User: An aspartate on a helix of the sulfurtransferase complex subunit TusB, from Marinobacter, is modelled between a lysine and an arginine of an antibody Fv. How should I read changes to this antibody?

Target: MTSLHTLHILNKTPGHPRSAACMEALRPGDALLLTENAVLALATSGCRGINIPVYALMPDVKARGLEQNAGEAALVSYPDMVDLTARAQHIISW

Starting Fv: VH: QVQLVQSGAEVKKPGSSVKVSCKASGGSFRRSTISWVRQAPGQGLEWMGGIKHFVGRINYAQKFQGRVTITADESTSTAYMELSSLRSEDTAVYYCARRDLTGYESYKGYVWGQGTMVTVSS VL: QSVLTQPPSVSGAPGQRVTISCTGGNSYIGDENDVHWYQQLPGAAPKLLIYGNSNRASGVPDRFSGSQSGTSASLAITGLQADDEADYYCQSVNEEEFLSFFGGGTQLTVL

The two are predicted to dock like this:
């Protein structure tokens, strides 16, 4: 299985200062998981050019009607999120 | 264009095991699922199980629990299905099928491999 | 035994409309499950026709349509053609459980 160094979990809107800080903290070997209002980044170009895996929590995407906007982001269920957290060496919640 | 190429046909004796490979090319292996579906001669499609390789999640249909093992190797973009304790009723075509987990593609159904015939006879 | 029930066969004349039903309990067709439809020509692997209850896959003519209501899904084929003669399968997908089920299949004969 591919090792995962840091899982970054973001729940802030794209304009929030914590969202910008999160994006600047991403490193090779990390992954980004968008939850809650952070999935709104899929409706913008905010996730383009991210060279690490990007995930978005499917219930949050569906609740906001963003299924067709997710592009390269992989949609994951709540059990998938649990599995990702169990596999990461470190977790940062933004 | 995603393509799935499966290993060749096999003839097996009852009680043995078979391991079928499914190599994916084109598209992202990491952001997909690989599922295994079989079809006995003249019968319908039967879902056996699947793997979300990147998140490490595997599930099996109840009927095959305990006899089937699904694995994947990301470095070769290859998934495997091993079925043990073979019986004559396991004679079937075994398909691998890929579904993309990415946004728009997550609504799409399966892209299918060509199938692998497994014949179980003495 | 499939948890999704399809008629074993349907038939129609060229140019006519046929429908193929796929019924299951609330656990298999409903808000938490998407239904997909596949066509399988003799000797071939299945081919996706309809995904997400009602969206046509790329290259599928608009005379194929899907719908879902309550615990039932339906595939409609209008303008029936001889080369539509095939087996048709519905599939229910539950993403939360990572489980999938196929209907028993429907043999379409074009008279």
């Amino acid at each position: 299985m591919t090792s995962l160094h840091t899982l970054h979990i973001l729940n802030k809107t794209p304009g929030h200062p914590r969202s910008a800080a999160c994006m600047e903290a991403l490193r090779p070997g990390d992954a980004l998981l968008l939850t809650e209002n952070a999935v709104l980044a899929l409706a913008t170009s905010g996730c383009r050019g991210i060279n690490i895996p990007v995930y978005a929590l499917m219930p949050d995407v569906k609740a906001r009607g963003l299924e067709q906007n997710a592009g390269e982001a992989a949609l994951v269920s709540y059990p998938d999120m649990v599995d990702l957290t169990a596999r990461a060496q470190h977790i940062i919640s933004w | 264009q995603v393509q799935l190429v499966q290993s060749g046909a096999e003839v097996k004796k009852p009680g043995s095991s078979v391991k079928v490979s499914c190599k994916a090319s084109g598209g992202s292996f990491r952001r997909s699922t690989i599922s295994w579906v079989r079809q006995a001669p003249g019968q319908g499609l039967e879902w056996m199980g699947g793997i979300k390789h990147f998140v490490g999640r595997i599930n099996y249909a109840q009927k095959f629990q305990g006899r089937v093992t699904i694995t994947a190797d990301e470095s070769t973009s290859t998934a495997y299905m091993e079925l043990s304790s073979l019986r004559s009723e396991d004679t079937a075509v075994y398909y691998c099928a890929r579904r993309d987990l990415t946004g728009y593609e997550s609504y799409k159904g399966y892209v299918w491999g060509q199938g692998t015939m497994v014949t179980v006879s003495s | 035994q499939s948890v999704l029930t399809q008629p074993p066969s349907v038939s129609g004349a060229p140019g006519q409309r046929v429908t193929i039903s796929c019924t299951g309990g609330n656990s298999y067709i409903g808000d938490e499950n998407d239904v997909h439809w596949y066509q399988q020509l003799p000797g071939a692997a299945p081919k996706l026709l309809i995904y997400g209850n009602s969206n046509r896959a790329s290259g599928v003519p608009d005379r194929f349509s899907g719908s879902q209501s309550g615990t039932s899904a339906s595939l409609a084929i209008t303008g029936l053609q001889a080369d539509d003669e095939a087996d048709y399968y519905c599939q229910s997908v539950n993403e939360e459980e990572f489980l999938s089920f196929f209907g028993g299949g429907t043999q379409l004969t074009v008279l």

Reply: All structures and outcomes here are computed predictions, not measurements. HC and LC mark the heavy and light chains, each numbered sequentially. That aspartate is target D80, which forms salt bridges with HC K52 and R57. Each variant is built on and compared with the running best, initially the starting Fv.

User: What does HC R57N+S106T do, in CDR-H2 and CDR-H3?

Reply: Predicted affinity falls. HC R57 lies against target P79 while pairing with D80, whereas HC S106 has no stable contact. Neutral asparagine cannot keep the salt bridge, a plausible cause, though the variant cannot be placed reliably.

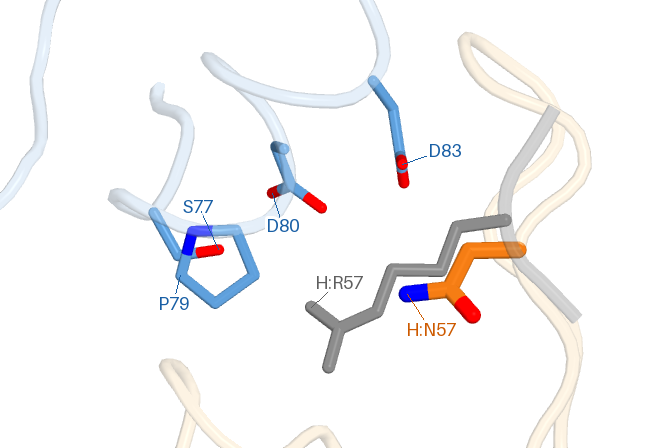
HC R57N near target S77, P79, D80 and D83, with the old side chain gray, the new one orange and the target blue. Throughout, dashed lines are the polar contacts of just the one model drawn; some don't hold up in repeat predictions, and the text doesn't count them.

User: And HC F54W+G56T+R57Y+Y107R, in the same loops?

Reply: It ranks far worse. Originally HC F54 packs against target Y55, HC G56 grazes target M1 and R87, and HC Y107 has no steady partner. The new pose is uncertain, but crowding CDR-H2 while removing its arginine may be responsible.

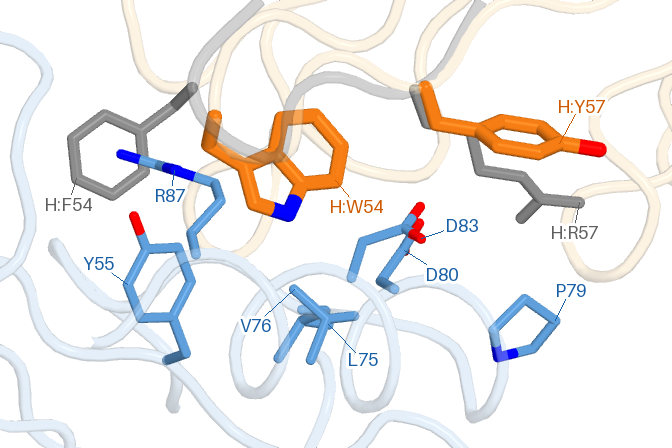
HC F54W and R57Y with target Y55, P79, D80 and R87.

User: What about LC E96D, in CDR-L3?

Reply: Predicted affinity is essentially unchanged, so the starting Fv stays. The glutamate rests on target P79, while the shorter aspartate only brushes S77 and P79. HC V55 also loses its packing against target D80, at little apparent cost.

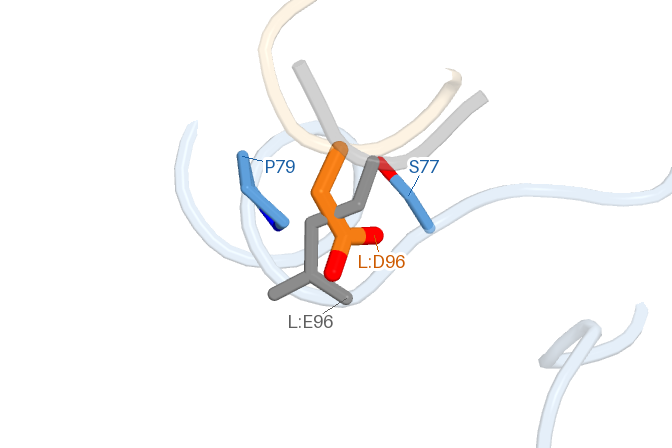
LC E96D beside target S77 and P79.

User: How does HC R57Y+Y107M fare?

Reply: The calculation disfavors it. There is no dependable pose to inspect, but tyrosine cannot supply the positive charge that HC R57 offers target D80. The methionine in CDR-H3 could also contribute.

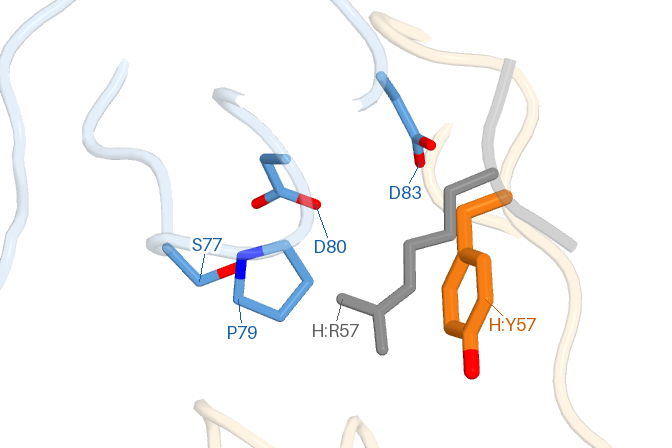
HC R57Y near target S77, P79, D80 and D83.

User: What comes of HC F54W+V55D+R57V+Y107N?

Reply: It is expected to be a far weaker binder. HC V55 sits against target D80 and L84, so aspartate there would face both a like charge and a hydrophobic side chain, just as HC R57 is removed. That is an inference from the starting structure, since this variant's placement is unclear.

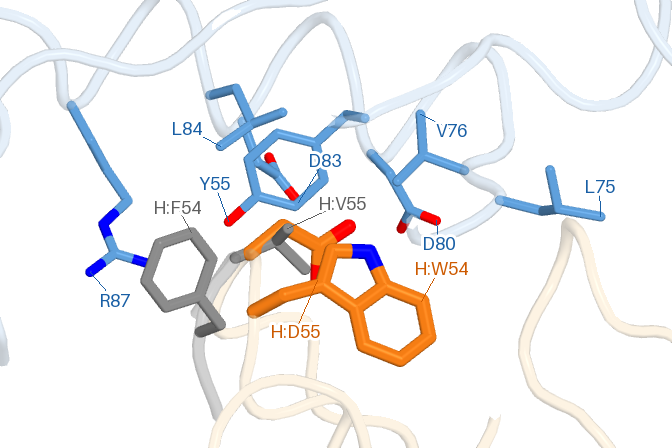
HC F54W and V55D laid onto the earlier pose, with target Y55, D80, D83, L84 and R87.

User: And HC G103D+Y104F, in CDR-H3?

Reply: This pair ranks worse. HC G103 lightly touches target E67, A70, G71, A73 and L75, and HC Y104 leans on target Q68. No trustworthy pose emerges, but such close surroundings may leave little room for a side chain in place of glycine.

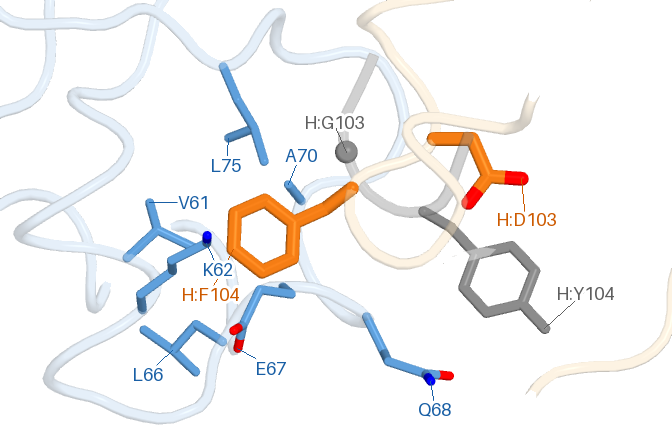
HC G103D and Y104F laid onto the earlier pose, with target E67, Q68, A70 and L75.

User: What does HC R31F do, in CDR-H1?

Reply: It is expected to reduce affinity. The arginine packs against target E72, forms a salt bridge with it and hydrogen-bonds to its backbone. Phenylalanine can make neither polar interaction, which probably explains the loss, although its own position is unresolved.

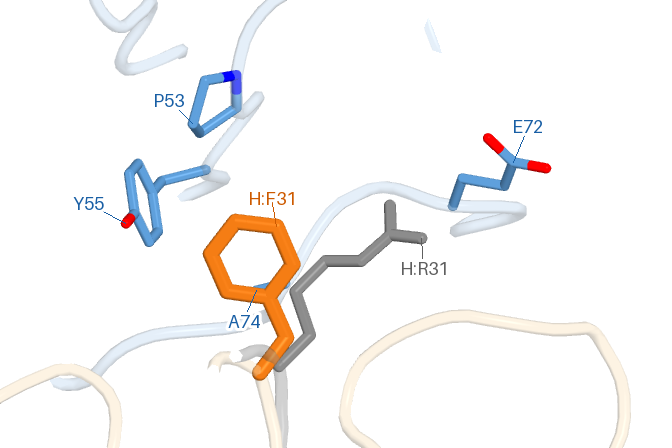
HC R31F with target P53, Y55, E72 and A74.

User: What about HC R57Y+Y104H?

Reply: Predicted affinity falls, leaving the starting Fv as the running best. The arginine's salt bridge to target D80 is forfeited, and a smaller, more polar ring replaces the one on target Q68. Either could matter, and the new geometry is too uncertain to say more.

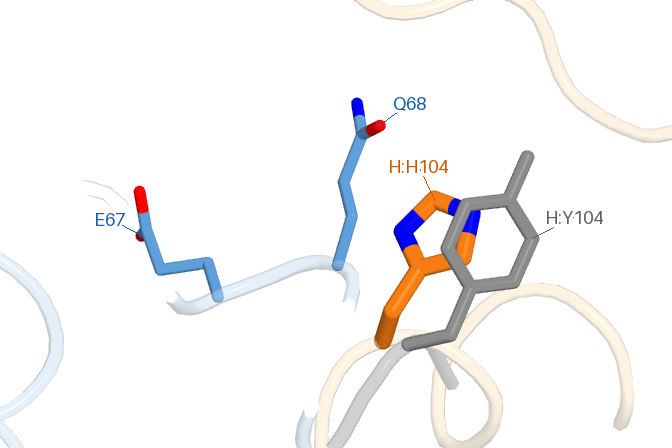
HC Y104H beside target E67 and Q68.

User: How does HC R31F+F54Y+D100S+L101N fare, across all three heavy-chain CDRs?

Reply: It ranks better and becomes the running best. HC F31 gives up target E72 for P53, Y55 and A74, a largely nonpolar patch suited to an aromatic ring. HC Y54 keeps the old contacts and adds a hydrogen bond from its backbone to target Y55. HC N101 preserves the backbone pairing with target L75, and HC position 100 still has no steady partner. Elsewhere, HC Y104 gains a backbone bond with target G71 and packing on E72.

Since HC R31F alone is disfavored, its effect seems to depend on the accompanying mutations, and none can take sole credit.

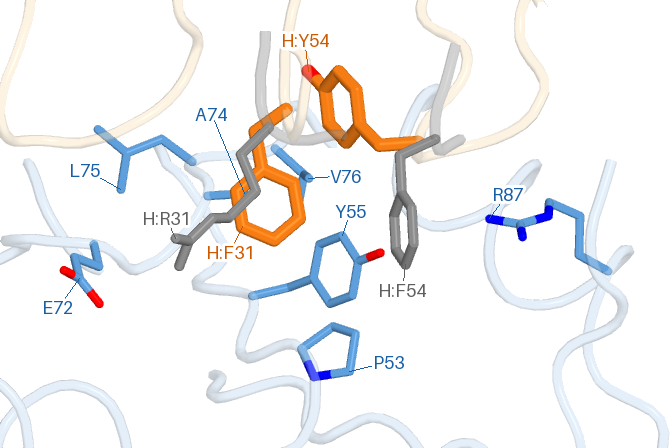
HC R31F and F54Y with target P53, Y55, E72, A74 and R87.

User: What happens with HC Y54R+Y104S?

Reply: This is expected to be a weaker binder. HC R54 retains the backbone bond to target R87 but loses hold of Y55, and HC V55 leaves target L84. HC S104 hydrogen-bonds to target G71 but no longer covers E72. The added polar contact apparently cannot make up for the lost rings.

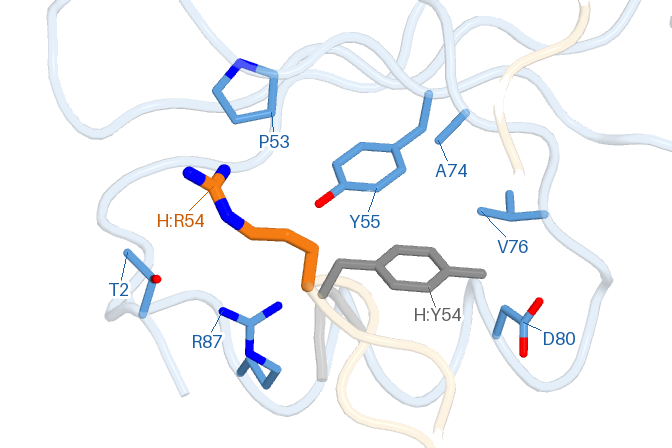
HC Y54R with target Y55, V76, D80 and R87.

User: And HC S106Y+Y107R, in CDR-H3?

Reply: Predicted affinity rises sharply, and both mutations are carried forward. Where serine has no lasting contact, HC Y106 lies against target M58 and L75, taking over M58 from the former HC Y107. Covering these hydrophobic side chains is the likeliest benefit, though the mutations are not tested separately. The gain comes despite like charges approaching: HC R107 nears target K62, and LC E95 nears target D80.

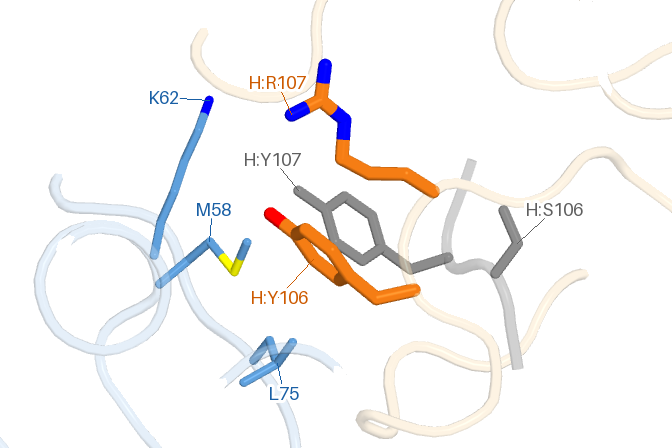
HC S106Y and Y107R with target M58, K62 and L75.

User: What does HC F31Y+V55I+N101S+G103S do?

Reply: It is disfavored by the calculation. HC Y31 keeps target A74 but loses P53 and Y55, while HC I55 trades target L84 for Y55 and a backbone bond to R87. HC S101 still pairs with target L75. HC S103 reaches target N69 and L75, but both it and HC Y104 lose their backbone bonds with target G71. New contacts, including HC Y106 with target E67, seemingly fail to offset the reduced CDR-H1 packing and rearranged CDR-H3.

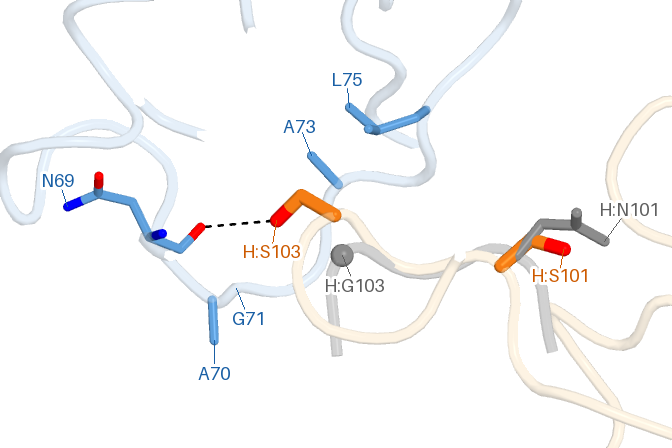
HC N101S and G103S with target N69, G71, A73 and L75.

User: What about LC E95D+E97R, in CDR-L3?

Reply: The pair is expected to enhance affinity and joins the running best. Its own contacts do not explain why: LC D95 remains near target D80, and LC position 97 has no stable partner before or after. Elsewhere, HC Y54 gains packing and a hydrogen bond with target D80, and HC V55 exchanges target L84 for D83. A less negative loop may suit this acidic surface.

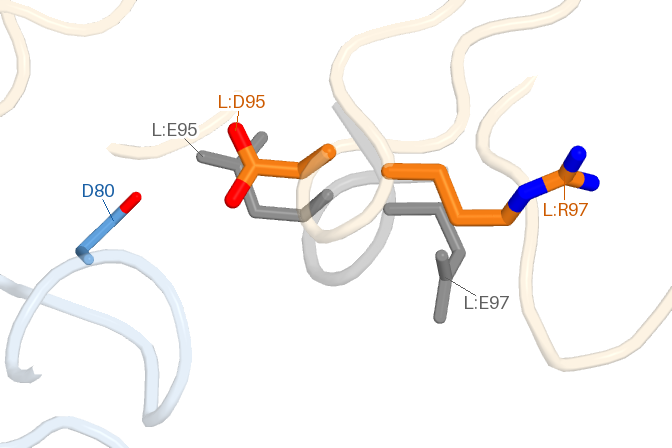
LC E95D and E97R with target D80.

User: How does HC Y104F fare?

Reply: It ranks about the same, so tyrosine stays. Phenylalanine keeps the backbone bond with target G71 and the packing on G71 and E72, while HC H53 picks up target M1. The hydroxyl looks dispensable here.

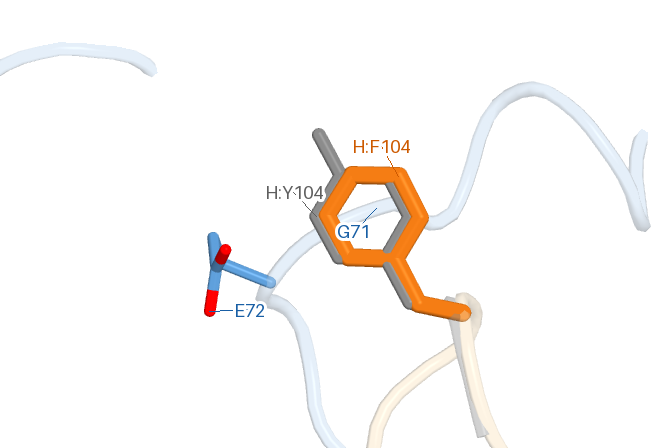
HC Y104F beside target G71 and E72.

User: And HC E105G, in CDR-H3?

Reply: The calculation favors it, making it the running best. Neither residue steadily touches the target. HC Y104 even loses its backbone bond with target G71, and the HC N101 side chain loses a bond to the backbone of target L75, so contacts do not account for the gain. Removing a negative charge near an acidic target, or letting the loop bend more freely, might.

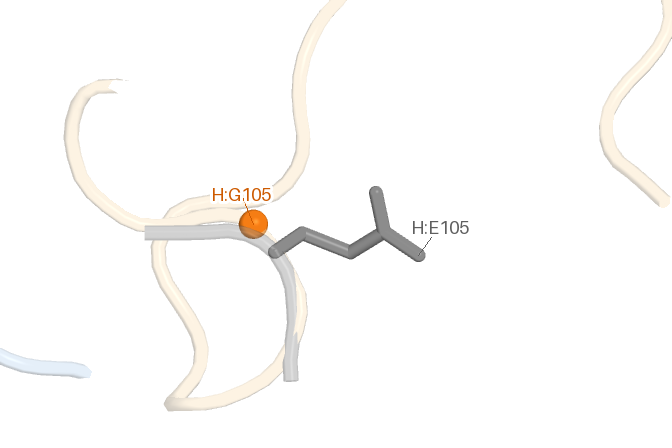
HC E105G, with no target residue close enough to be drawn.

User: What comes of HC V55F+T102Y, in CDR-H2 and CDR-H3?

Reply: Predicted affinity falls steeply. HC V55 fits against target D80 and D83, and HC T102 against target E72 and A73. Large rings may overfill the space these compact side chains occupy, though no reliable pose confirms it.

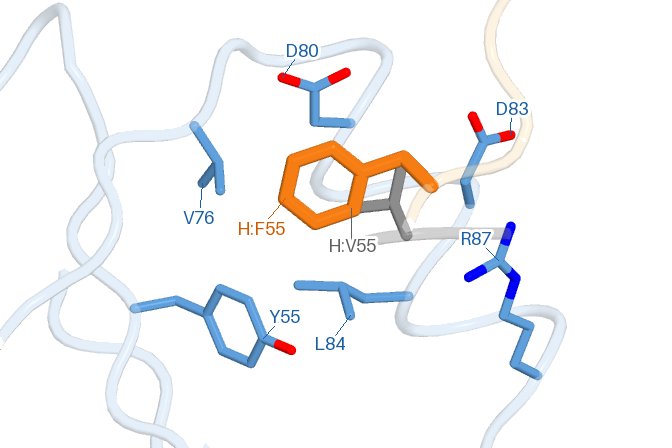
HC V55F with target Y55, D80, D83, L84 and R87.

User: Which design is best overall?

Reply: It carries HC R31F+F54Y+D100S+L101N+E105G+S106Y+Y107R and LC E95D+E97R. It ranks far better than the starting Fv, and its interface is predicted with confidence.

Final Fv: VH: QVQLVQSGAEVKKPGSSVKVSCKASGGSFRFSTISWVRQAPGQGLEWMGGIKHYVGRINYAQKFQGRVTITADESTSTAYMELSSLRSEDTAVYYCARRSNTGYGYRKGYVWGQGTMVTVSS VL: QSVLTQPPSVSGAPGQRVTISCTGGNSYIGDENDVHWYQQLPGAAPKLLIYGNSNRASGVPDRFSGSQSGTSASLAITGLQADDEADYYCQSVNDERFLSFFGGGTQLTVL

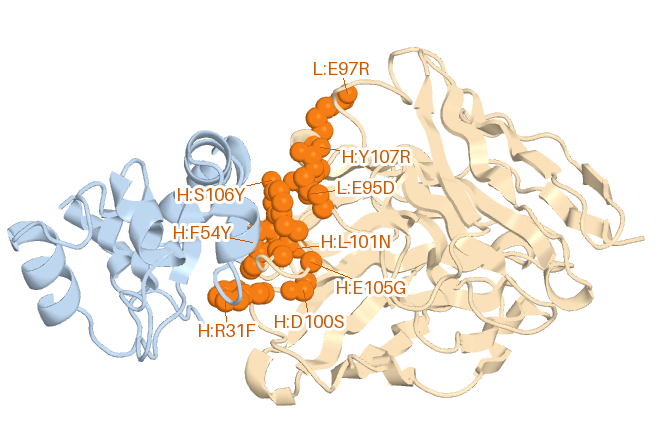
The whole final complex, with the target pale blue, the binder pale orange and side chains that differ from the start as orange spheres.

User: What does this target want from a binder?

Reply: The predictions favor aromatic rings on its nonpolar patches: HC F31 on target P53, Y55 and A74, HC Y54 on target Y55 and V76, and HC Y106 on target M58 and L75. Each arrives with other mutations, and HC F31 is disfavored when introduced alone.

Along target G71 to L75, they favor a close-fitting CDR-H3, with backbone hydrogen bonds from HC N101 and G103, a compact HC T102, and either tyrosine or phenylalanine at HC position 104.

At the acidic helix, they favor positive partners, HC K52 for target D80 and HC R57 for target D83 in the final model, with a small hydrophobic HC V55 alongside. LC E96 rests on target S77 and P79 and tolerates shortening. Having fewer acidic residues in the surrounding loops also appears helpful, even without direct contact.

The changes to avoid are replacing HC R57, putting bulk or charge at HC V55, enlarging HC T102, giving HC G103 a side chain, and placing tryptophan or arginine at HC position 54. Every variant with one of these ranks worse, although each is seen only in combination.